The surface to be covered here is mostly greasy: phenylalanines, leucines and a tryptophan line a helical groove. Around it lie histidines, an arginine and exposed loop backbone, which want polar partners. A binder has to bury hydrophobic side chains in the first region without leaving the second unsatisfied, and a side chain that suits one may fail a few residues away. The target is a DUF924 domain-containing protein from Burkholderiales, and the binder is an 87-residue helical minibinder. Every structure and every binding outcome below is computed; none has been measured.

Target sequence: MTGGQRQFAYLPFDHAEDLAHQRTAGQLFQQLAADAPALAGLADWAQRHHDIVARFGRFPHRNAALGRPSTAEELAFLQTPGSGF
Starting binder: NMSKKQIAKLLEAIGILVRNMMEPEGLDVKELEKFMEKAIELAENGSEKELREAIEDLKKFLEEIIPKLPPENQKKIREVIKILENL

Structure prediction before any mutation:
């Protein structure tokens, strides 16, 4: 590992709540699932990740652990049974 | 059968999904990233035996994190492990 482009392993970690990263993951799973039906469940899972970030710009279930306040809409979402992963 | 390029793309996509499962639980993703980087490198440039060994190591790591995840995510990681077993 050299220089500033790869100095932080957690930089991809910091982008997990980036809609562009979630869109890329969803597209890759959809492309792979088109040729391998066994991957359809994972493509659906990736779509769920994408949809949460598209709606809120972040994963609301992480707010408490990250010390960030939830919005009223996020609090309502967190009351649903599928709001976590 | 998947090509080496397709296997590497699948591993990249798996890495993003698993990291998104681990981060909300406060789990350390450094080990995941090490296992994923090694598996992706070997998918592109390694022998079948080398890749299979790296995937086995990744699989064992995933098995260790399963009990730390919510039940729905445990099911999804087991599905990932099943796919890895068939590479």
């Amino acid at each position: 590992m050299t220089g500033g482009q790869r100095q932080f392993a957690y930089l991809p970690f910091d982008h997990a709540e980036d809609l562009a990263h979630q869109r890329t993951a969803g597209q890759l799973f959809q492309q792979l699932a088109a040729d391998a039906p066994a991957l359809a469940g994972l493509a659906d899972w990736a779509q769920r990740h994408h949809d949460i970030v598209a709606r809120f710009g972040r994963f609301p279930h992480r707010n408490a652990a990250l010390g960030r306040p939830s919005t009223a809409e996020e609090l309502a979402f967190l009351q649903t049974p599928g709001s976590g992963f | 059968n998947m090509s080496k390029k397709q296997i590497a793309k699948l591993l990249e996509a798996i890495g993003i999904l698993v990291r998104n499962m681990m981060e909300p639980e406060g789990l350390d993703v450094k080990e995941l990233e090490k296992f994923m980087e090694k598996a992706i490198e070997l998918a592109e440039n390694g022998s079948e035996k080398e890749l299979r060994e790296a995937i086995e190591d990744l699989k064992k790591f995933l098995e260790e994190i399963i009990p730390k995840l919510p039940p729905e995510n445990q099911k999804k990681i087991r599905e990932v492990i099943k796919i890895l077993e068939n590479l």

In the starting model, binder helix 1 supplies most of the contacts and helix 4 flanks it. L10, A13, I14 and L17 face target F29, L32, L39 and W45, while N20 hydrogen-bonds to target Q22.

The first step combines K9Q, L17H, E23I and I83L on the binder. Together they are predicted to be a loss for binding, so the start remains the incumbent. L17 sits on target F29, W45 and H49, and I83 on L39 and L42; K9 and E23 make only marginal contacts. The variant's placement is too uncertain to read new contacts. A plausible reason is that H17 puts a polar ring where the target is largely greasy.

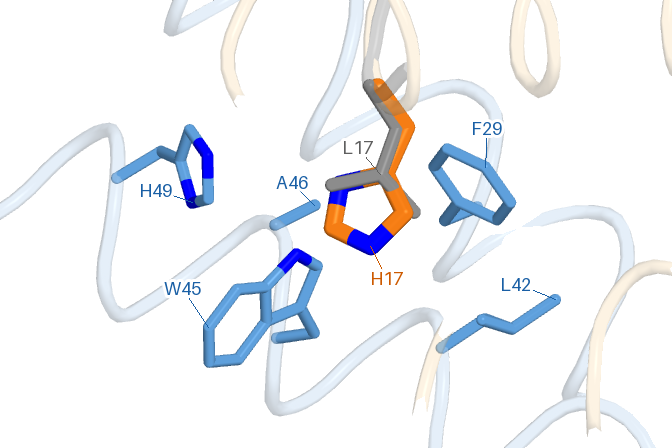
Binder change L17H laid onto the earlier design's pose, with the old side chain gray, the new one orange and target residues F29, L42, W45, A46 and H49 blue. Each close-up shows one of several predicted models, with close polar atoms joined by dashes; a bond that most other predictions lack is treated as absent in the text.

The next step pairs M21W with I83L. Assuming the binder acquires both, the complex is expected to be about as stable as before, and the incumbent stays. W21 still rests on target W45, as M21 did. L83 keeps L39 but loses L42, while binder L17 picks up A46. These small exchanges may simply offset one another.

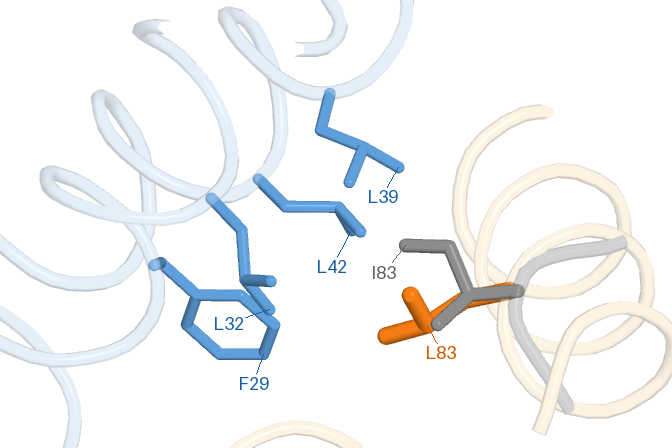
Binder change I83L, with the old binder laid onto the new pose and target residues F29, L32, L39 and L42 drawn.

Now L10K comes with E72Y. The pair is likely, relative to the incumbent, detrimental to binding the target, and is not kept. L10 lies against target L32 and L39, and E72 forms a salt bridge with target R48. The new pose is unreliable, but K10 would place a charge against leucines, and Y72 cannot replace the lost negative charge. Either could contribute.

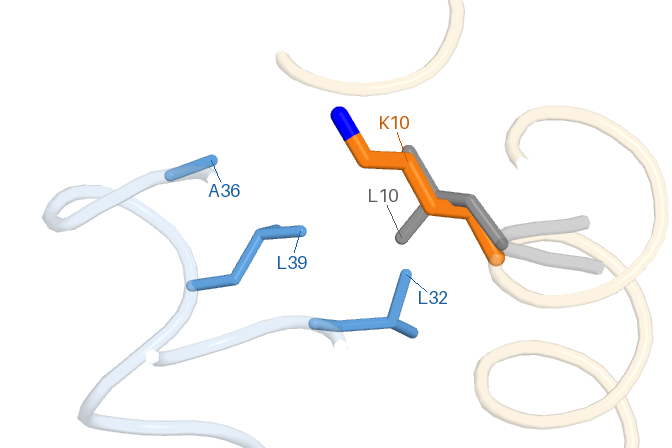
Binder change L10K beside target residues L32, A36 and L39.

The following step brings I16L, M21L and E33G. These changes seem to hurt in the model, and the incumbent stands. I16 packs against target A25, M21 against W45, and E33 only grazes F13. All three replacements lack a dependable placement. I16L and M21L preserve greasy character, so hydrophobicity alone doesn't explain the result, and the contacts offer no clear culprit.

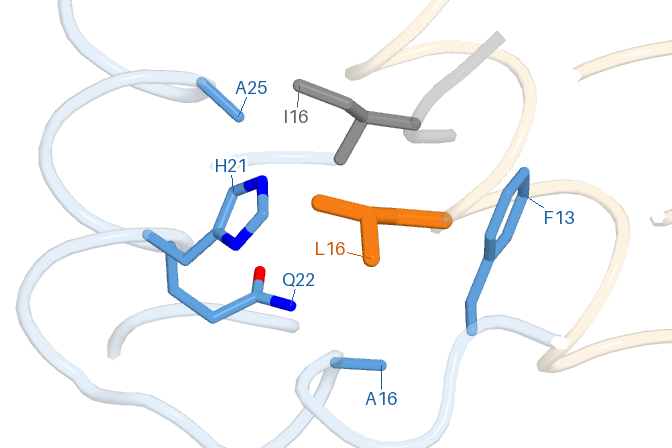
Binder change I16L beside target residues F13, A16, H21, Q22 and A25.

K9E, I16R, E23R and K76N arrive together next. Per the modelling, the set appears to compromise binding, and it is dropped. I16 touches target A25, K76 lies on W45, and E23 weakly contacts F13, A16 and R62. No trustworthy new interface emerges. One likely problem is charge: R16 replaces a greasy contact, and R23 brings a positive group near the target's own R62.

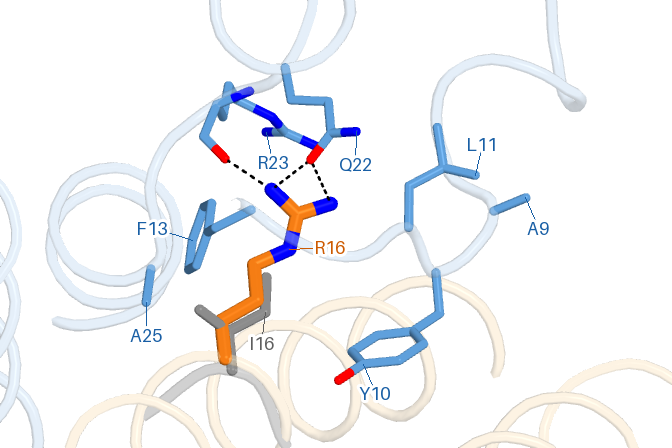
Binder change I16R beside target residues A9, Y10, L11, F13, Q22, R23 and A25.

The next step is M21I, P24N and K76P. The combination is predicted to be a gain for binding and becomes the incumbent. I21 leaves target W45 for H49. N24 replaces P24's packing on H61 and R62 with contacts to F59, R62 and F85, and P76 stays on W45. The whole pose shifts, with K9 now reaching L28 and I83 reaching A38. A polar N24 plausibly suits this mixed edge, but the three changes can't be separated.

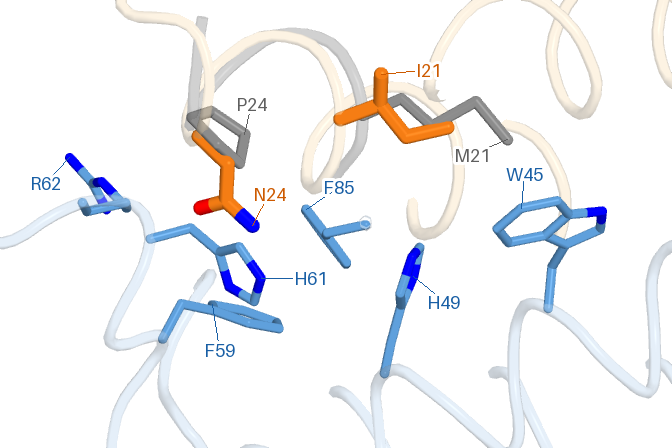
Binder changes P24N and M21I beside target residues W45, H49, F59, H61, R62 and F85.

E12I and E33K are tried on that design. Assuming the binder acquires them, the complex with the target is predicted to be more stable, and both are carried forward. I12 occupies the same place on target L28 as E12 did, but with a greasy side chain. K33 gains a salt bridge with target D14, where E33 had no steady contact. Matching greasy to greasy and positive to negative is a reasonable explanation, though the share of each is unknown. Nearby, N24 now hydrogen-bonds to R62.

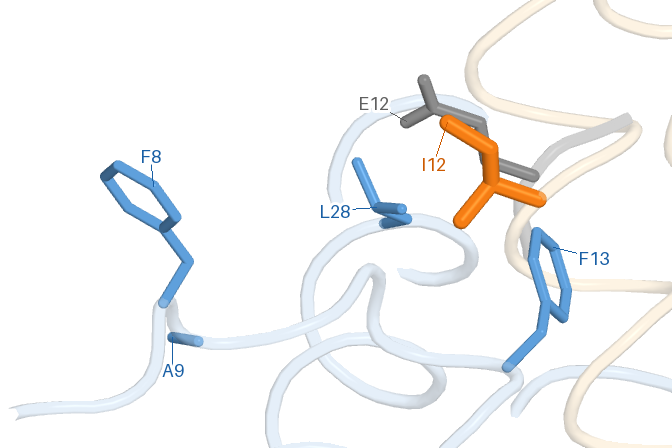
Binder change E12I beside target residues F8, A9, F13 and L28.

Next come I12N, A13V, L17F and E79D. The set is likely, relative to the incumbent, strongly detrimental to binding the target, and is rejected. I12 packs on target L28, A13 on L28 and F29, and L17 on F29, L42 and W45, while E79 hydrogen-bonds to W45. The resulting placement can't be trusted. N12 gives up a greasy contact, while V13 and F17 add bulk to a packed region; any of these may matter.

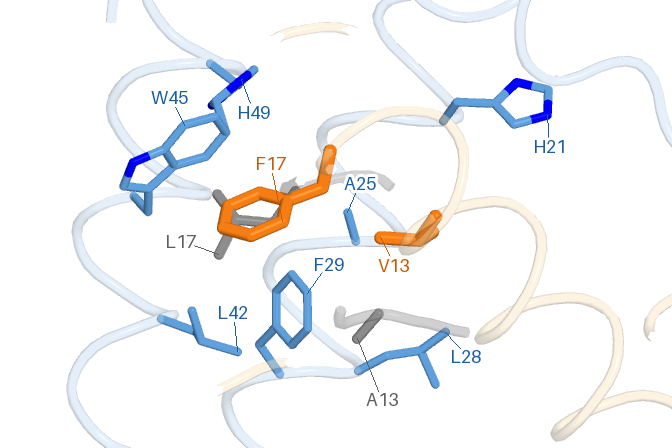
Binder changes L17F and A13V beside target residues H21, A25, L28, F29, L42, W45 and H49.

N1H, E37K, N73P and I83V form the next step. These changes seem to help in the model, and the design carrying them is the new incumbent. H1 has no steady target contact, and K37 only brushes F13. P73 keeps the packing on F85 but loses N73's hydrogen bond to the backbone of G84. V83 stays on L39 and exchanges A38 for L42. That greasy exchange may contribute, but the contacts don't fully explain the gain.

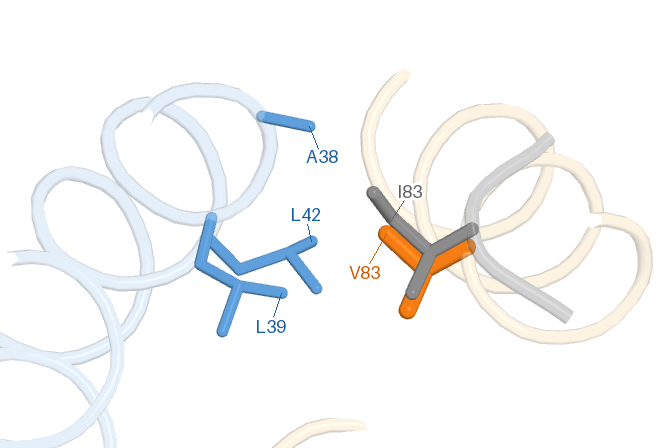
Binder change I83V beside target residues A38, L39 and L42.

R19V and E72K follow. Per the modelling, the pair appears to compromise binding, so neither is kept. R19 hydrogen-bonds to the backbone of target F13 and packs on F13 and A16; V19 retains only the F13 packing. E72 moves from packing on G82 to faint contacts as K72. Binder K33 and K37 both form salt bridges with D14, evidently without compensating. The likeliest cost is V19's inability to make the lost hydrogen bond.

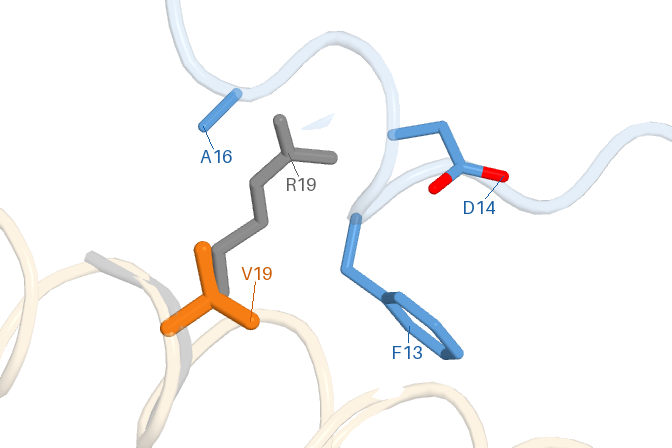
Binder change R19V beside target residues F13, D14 and A16.

The next step is L17S with N20Q. It is predicted to be a large loss for binding, and the incumbent stays. S17 keeps target L42 but gives up F29 and W45. Q20 loses N20's hydrogen bonds to Q22 and H49 and rests on A46 instead. The pose shifts as well. S17 is small and polar, so it probably fills the greasy site poorly, while the longer Q20 fails to recover N20's polar contacts.

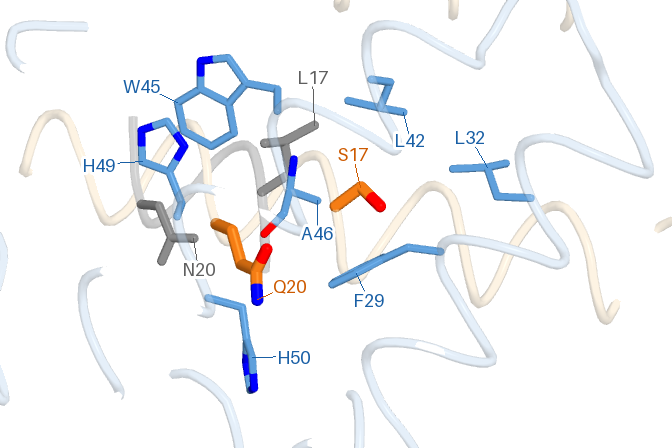
Binder changes N20Q and L17S beside target residues F29, L32, L42, W45, A46, H49 and H50.

R19M, N20V, N24M and V80F are then introduced together. Assuming the binder acquires them, the complex is expected to be much less stable, and they are discarded. R19 bonds to the F13 backbone, N20 to Q22 and H49, and N24 to R62 and the F85 backbone; V80 packs on L42. The new pose is unclear, but M19, V20 and M24 all have side chains that cannot replace those hydrogen bonds, a likely source of the loss.

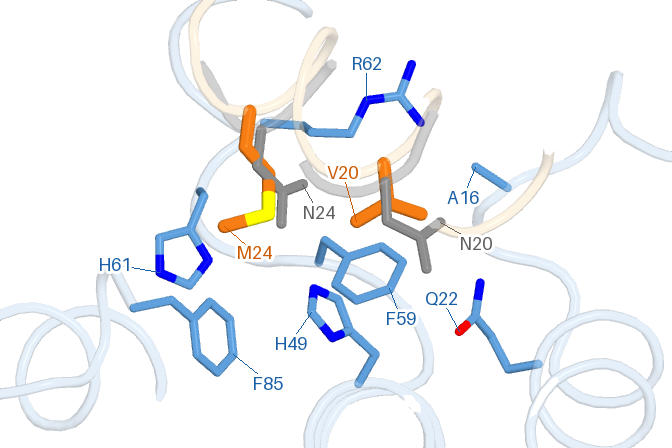
Binder changes N24M and N20V beside target residues A16, Q22, H49, F59, H61, R62 and F85.

G15W, I16Y and M36I come next. The trio is likely, relative to the incumbent, highly detrimental to binding the target, and is set aside. W15 reaches target L11, where G15 only grazed F13. Y16 keeps H21, T24 and A25 but drops P12, and I36 loses M36's contact with F13. Binder N20 also loses H49. The bulk of W15 and Y16 may disturb the neighbouring fit, although no single change is isolated.

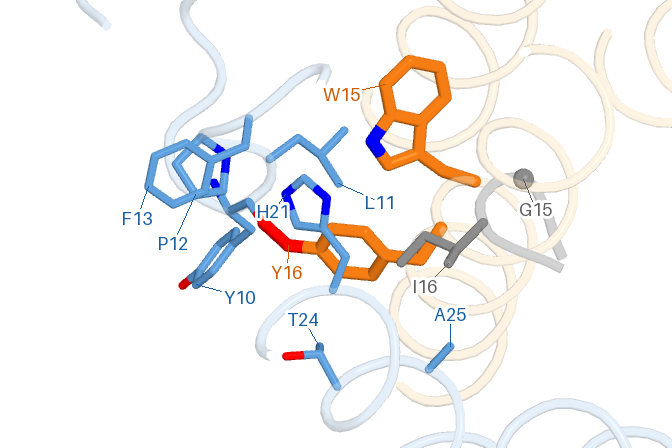
Binder changes I16Y and G15W beside target residues Y10, L11, P12, F13, H21, T24 and A25.

Now G15L, N20D, N24E and K75F are combined. These changes seem to hurt badly in the model, and the incumbent holds. L15 gains packing on F13, and D20 keeps its hydrogen bond to Q22 but loses the one to H49. E24 bonds to H49 instead of R62 and the F85 backbone, while F75 leaves W45. The pose shifts, and R19 loses its bond to the F13 backbone. The rearranged polar contacts are a likely part of the cost.

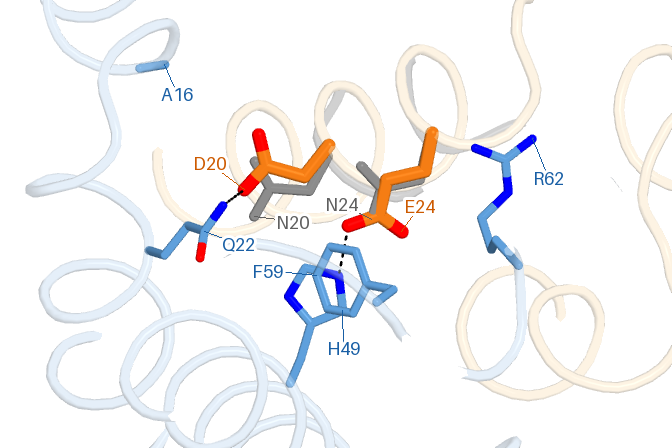
Binder changes N24E and N20D, with the old binder laid onto the new pose and target residues A16, Q22, H49, F59 and R62 drawn.

L10F, I14V and L17Q are next. Per the modelling, the set appears to compromise binding severely, and it is not adopted. F10 still packs on F29 and L32 but exchanges L39 for L42, and V14 stays on F29. Q17 leaves F29 and L42, keeps W45, and adds A46 and H49, with a hydrogen bond to H49. That new bond evidently doesn't repay the set's costs; losing greasy contact at Q17 is one plausible cost.

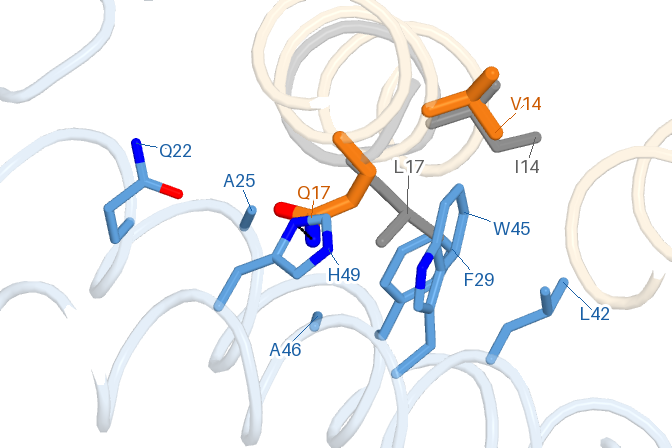
Binder changes L17Q and I14V beside target residues Q22, A25, F29, L42, W45, A46 and H49.

The last step is L10W, A13R and E23K. It is predicted to be a large loss for binding, and the incumbent is retained. L10 packs on F29, L32 and L39, A13 on L28 and F29, and E23 forms a salt bridge with R62. The variant has no reliable pose. R13 brings bulk and charge to a greasy site, and K23 would oppose R62's charge, so both are plausible contributors.

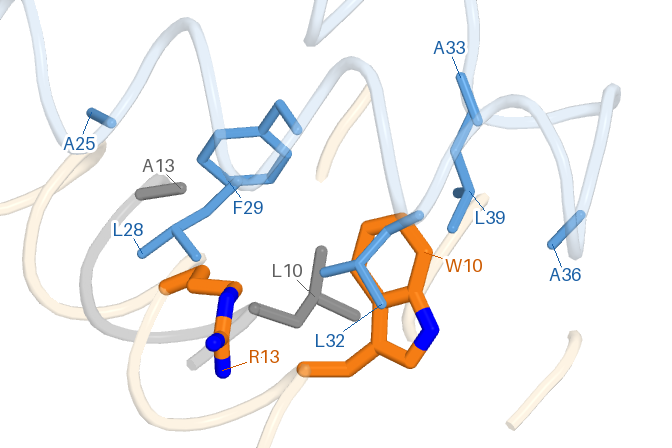
Binder changes L10W and A13R beside target residues A25, L28, F29, L32, A33, A36 and L39.

The best design is therefore the one reached with N1H, E37K, N73P and I83V, built on the two earlier gains. It is predicted to bind far better than the start.

Final binder: HMSKKQIAKLLIAIGILVRNIMENEGLDVKELKKFMKKAIELAENGSEKELREAIEDLKKFLEEIIPKLPPEPQKPIREVIKVLENL

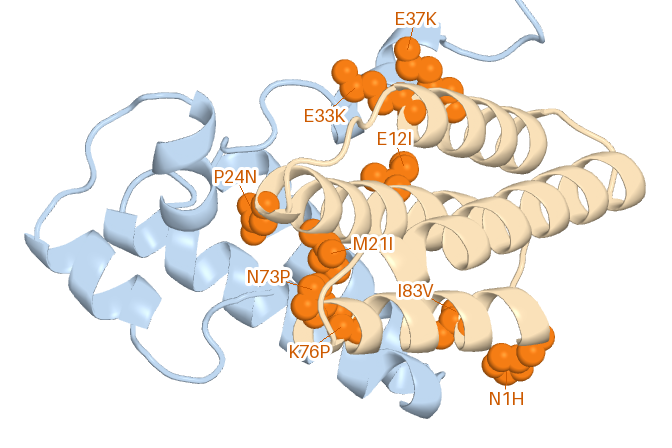
The whole final complex, with the target pale blue, the binder pale orange, and the side chains that differ from the start shown as orange spheres.

The predictions favor a binder whose helix 1 presents a closely fitted greasy face. L10, I12, A13, I14, I16 and L17 cover target L28, F29, L32, L39, L42, W45 and the neighbouring P12 and A25. Size matters as well as greasiness: at L17, the polar H, S and Q and the larger F all appear only in losing sets, and at L10 so do K, F and W. A13 is best left small, and I16 unchanged.

At the polar edge, the predictions favor N20 facing Q22 and H49, N24 facing R62 and the F85 backbone, and R19 reaching the F13 backbone. Every replacement tried for these three sits in a losing set. E23 suits R62, and positive charge there is best avoided; a lysine at 33 can pair with D14. On helix 4, P73, P76 and V83 belong to the best design, with greasy V83 on L39 and L42, but their separate effects remain unresolved. Because every step mixes changes, these are preferences to test singly, not settled rules.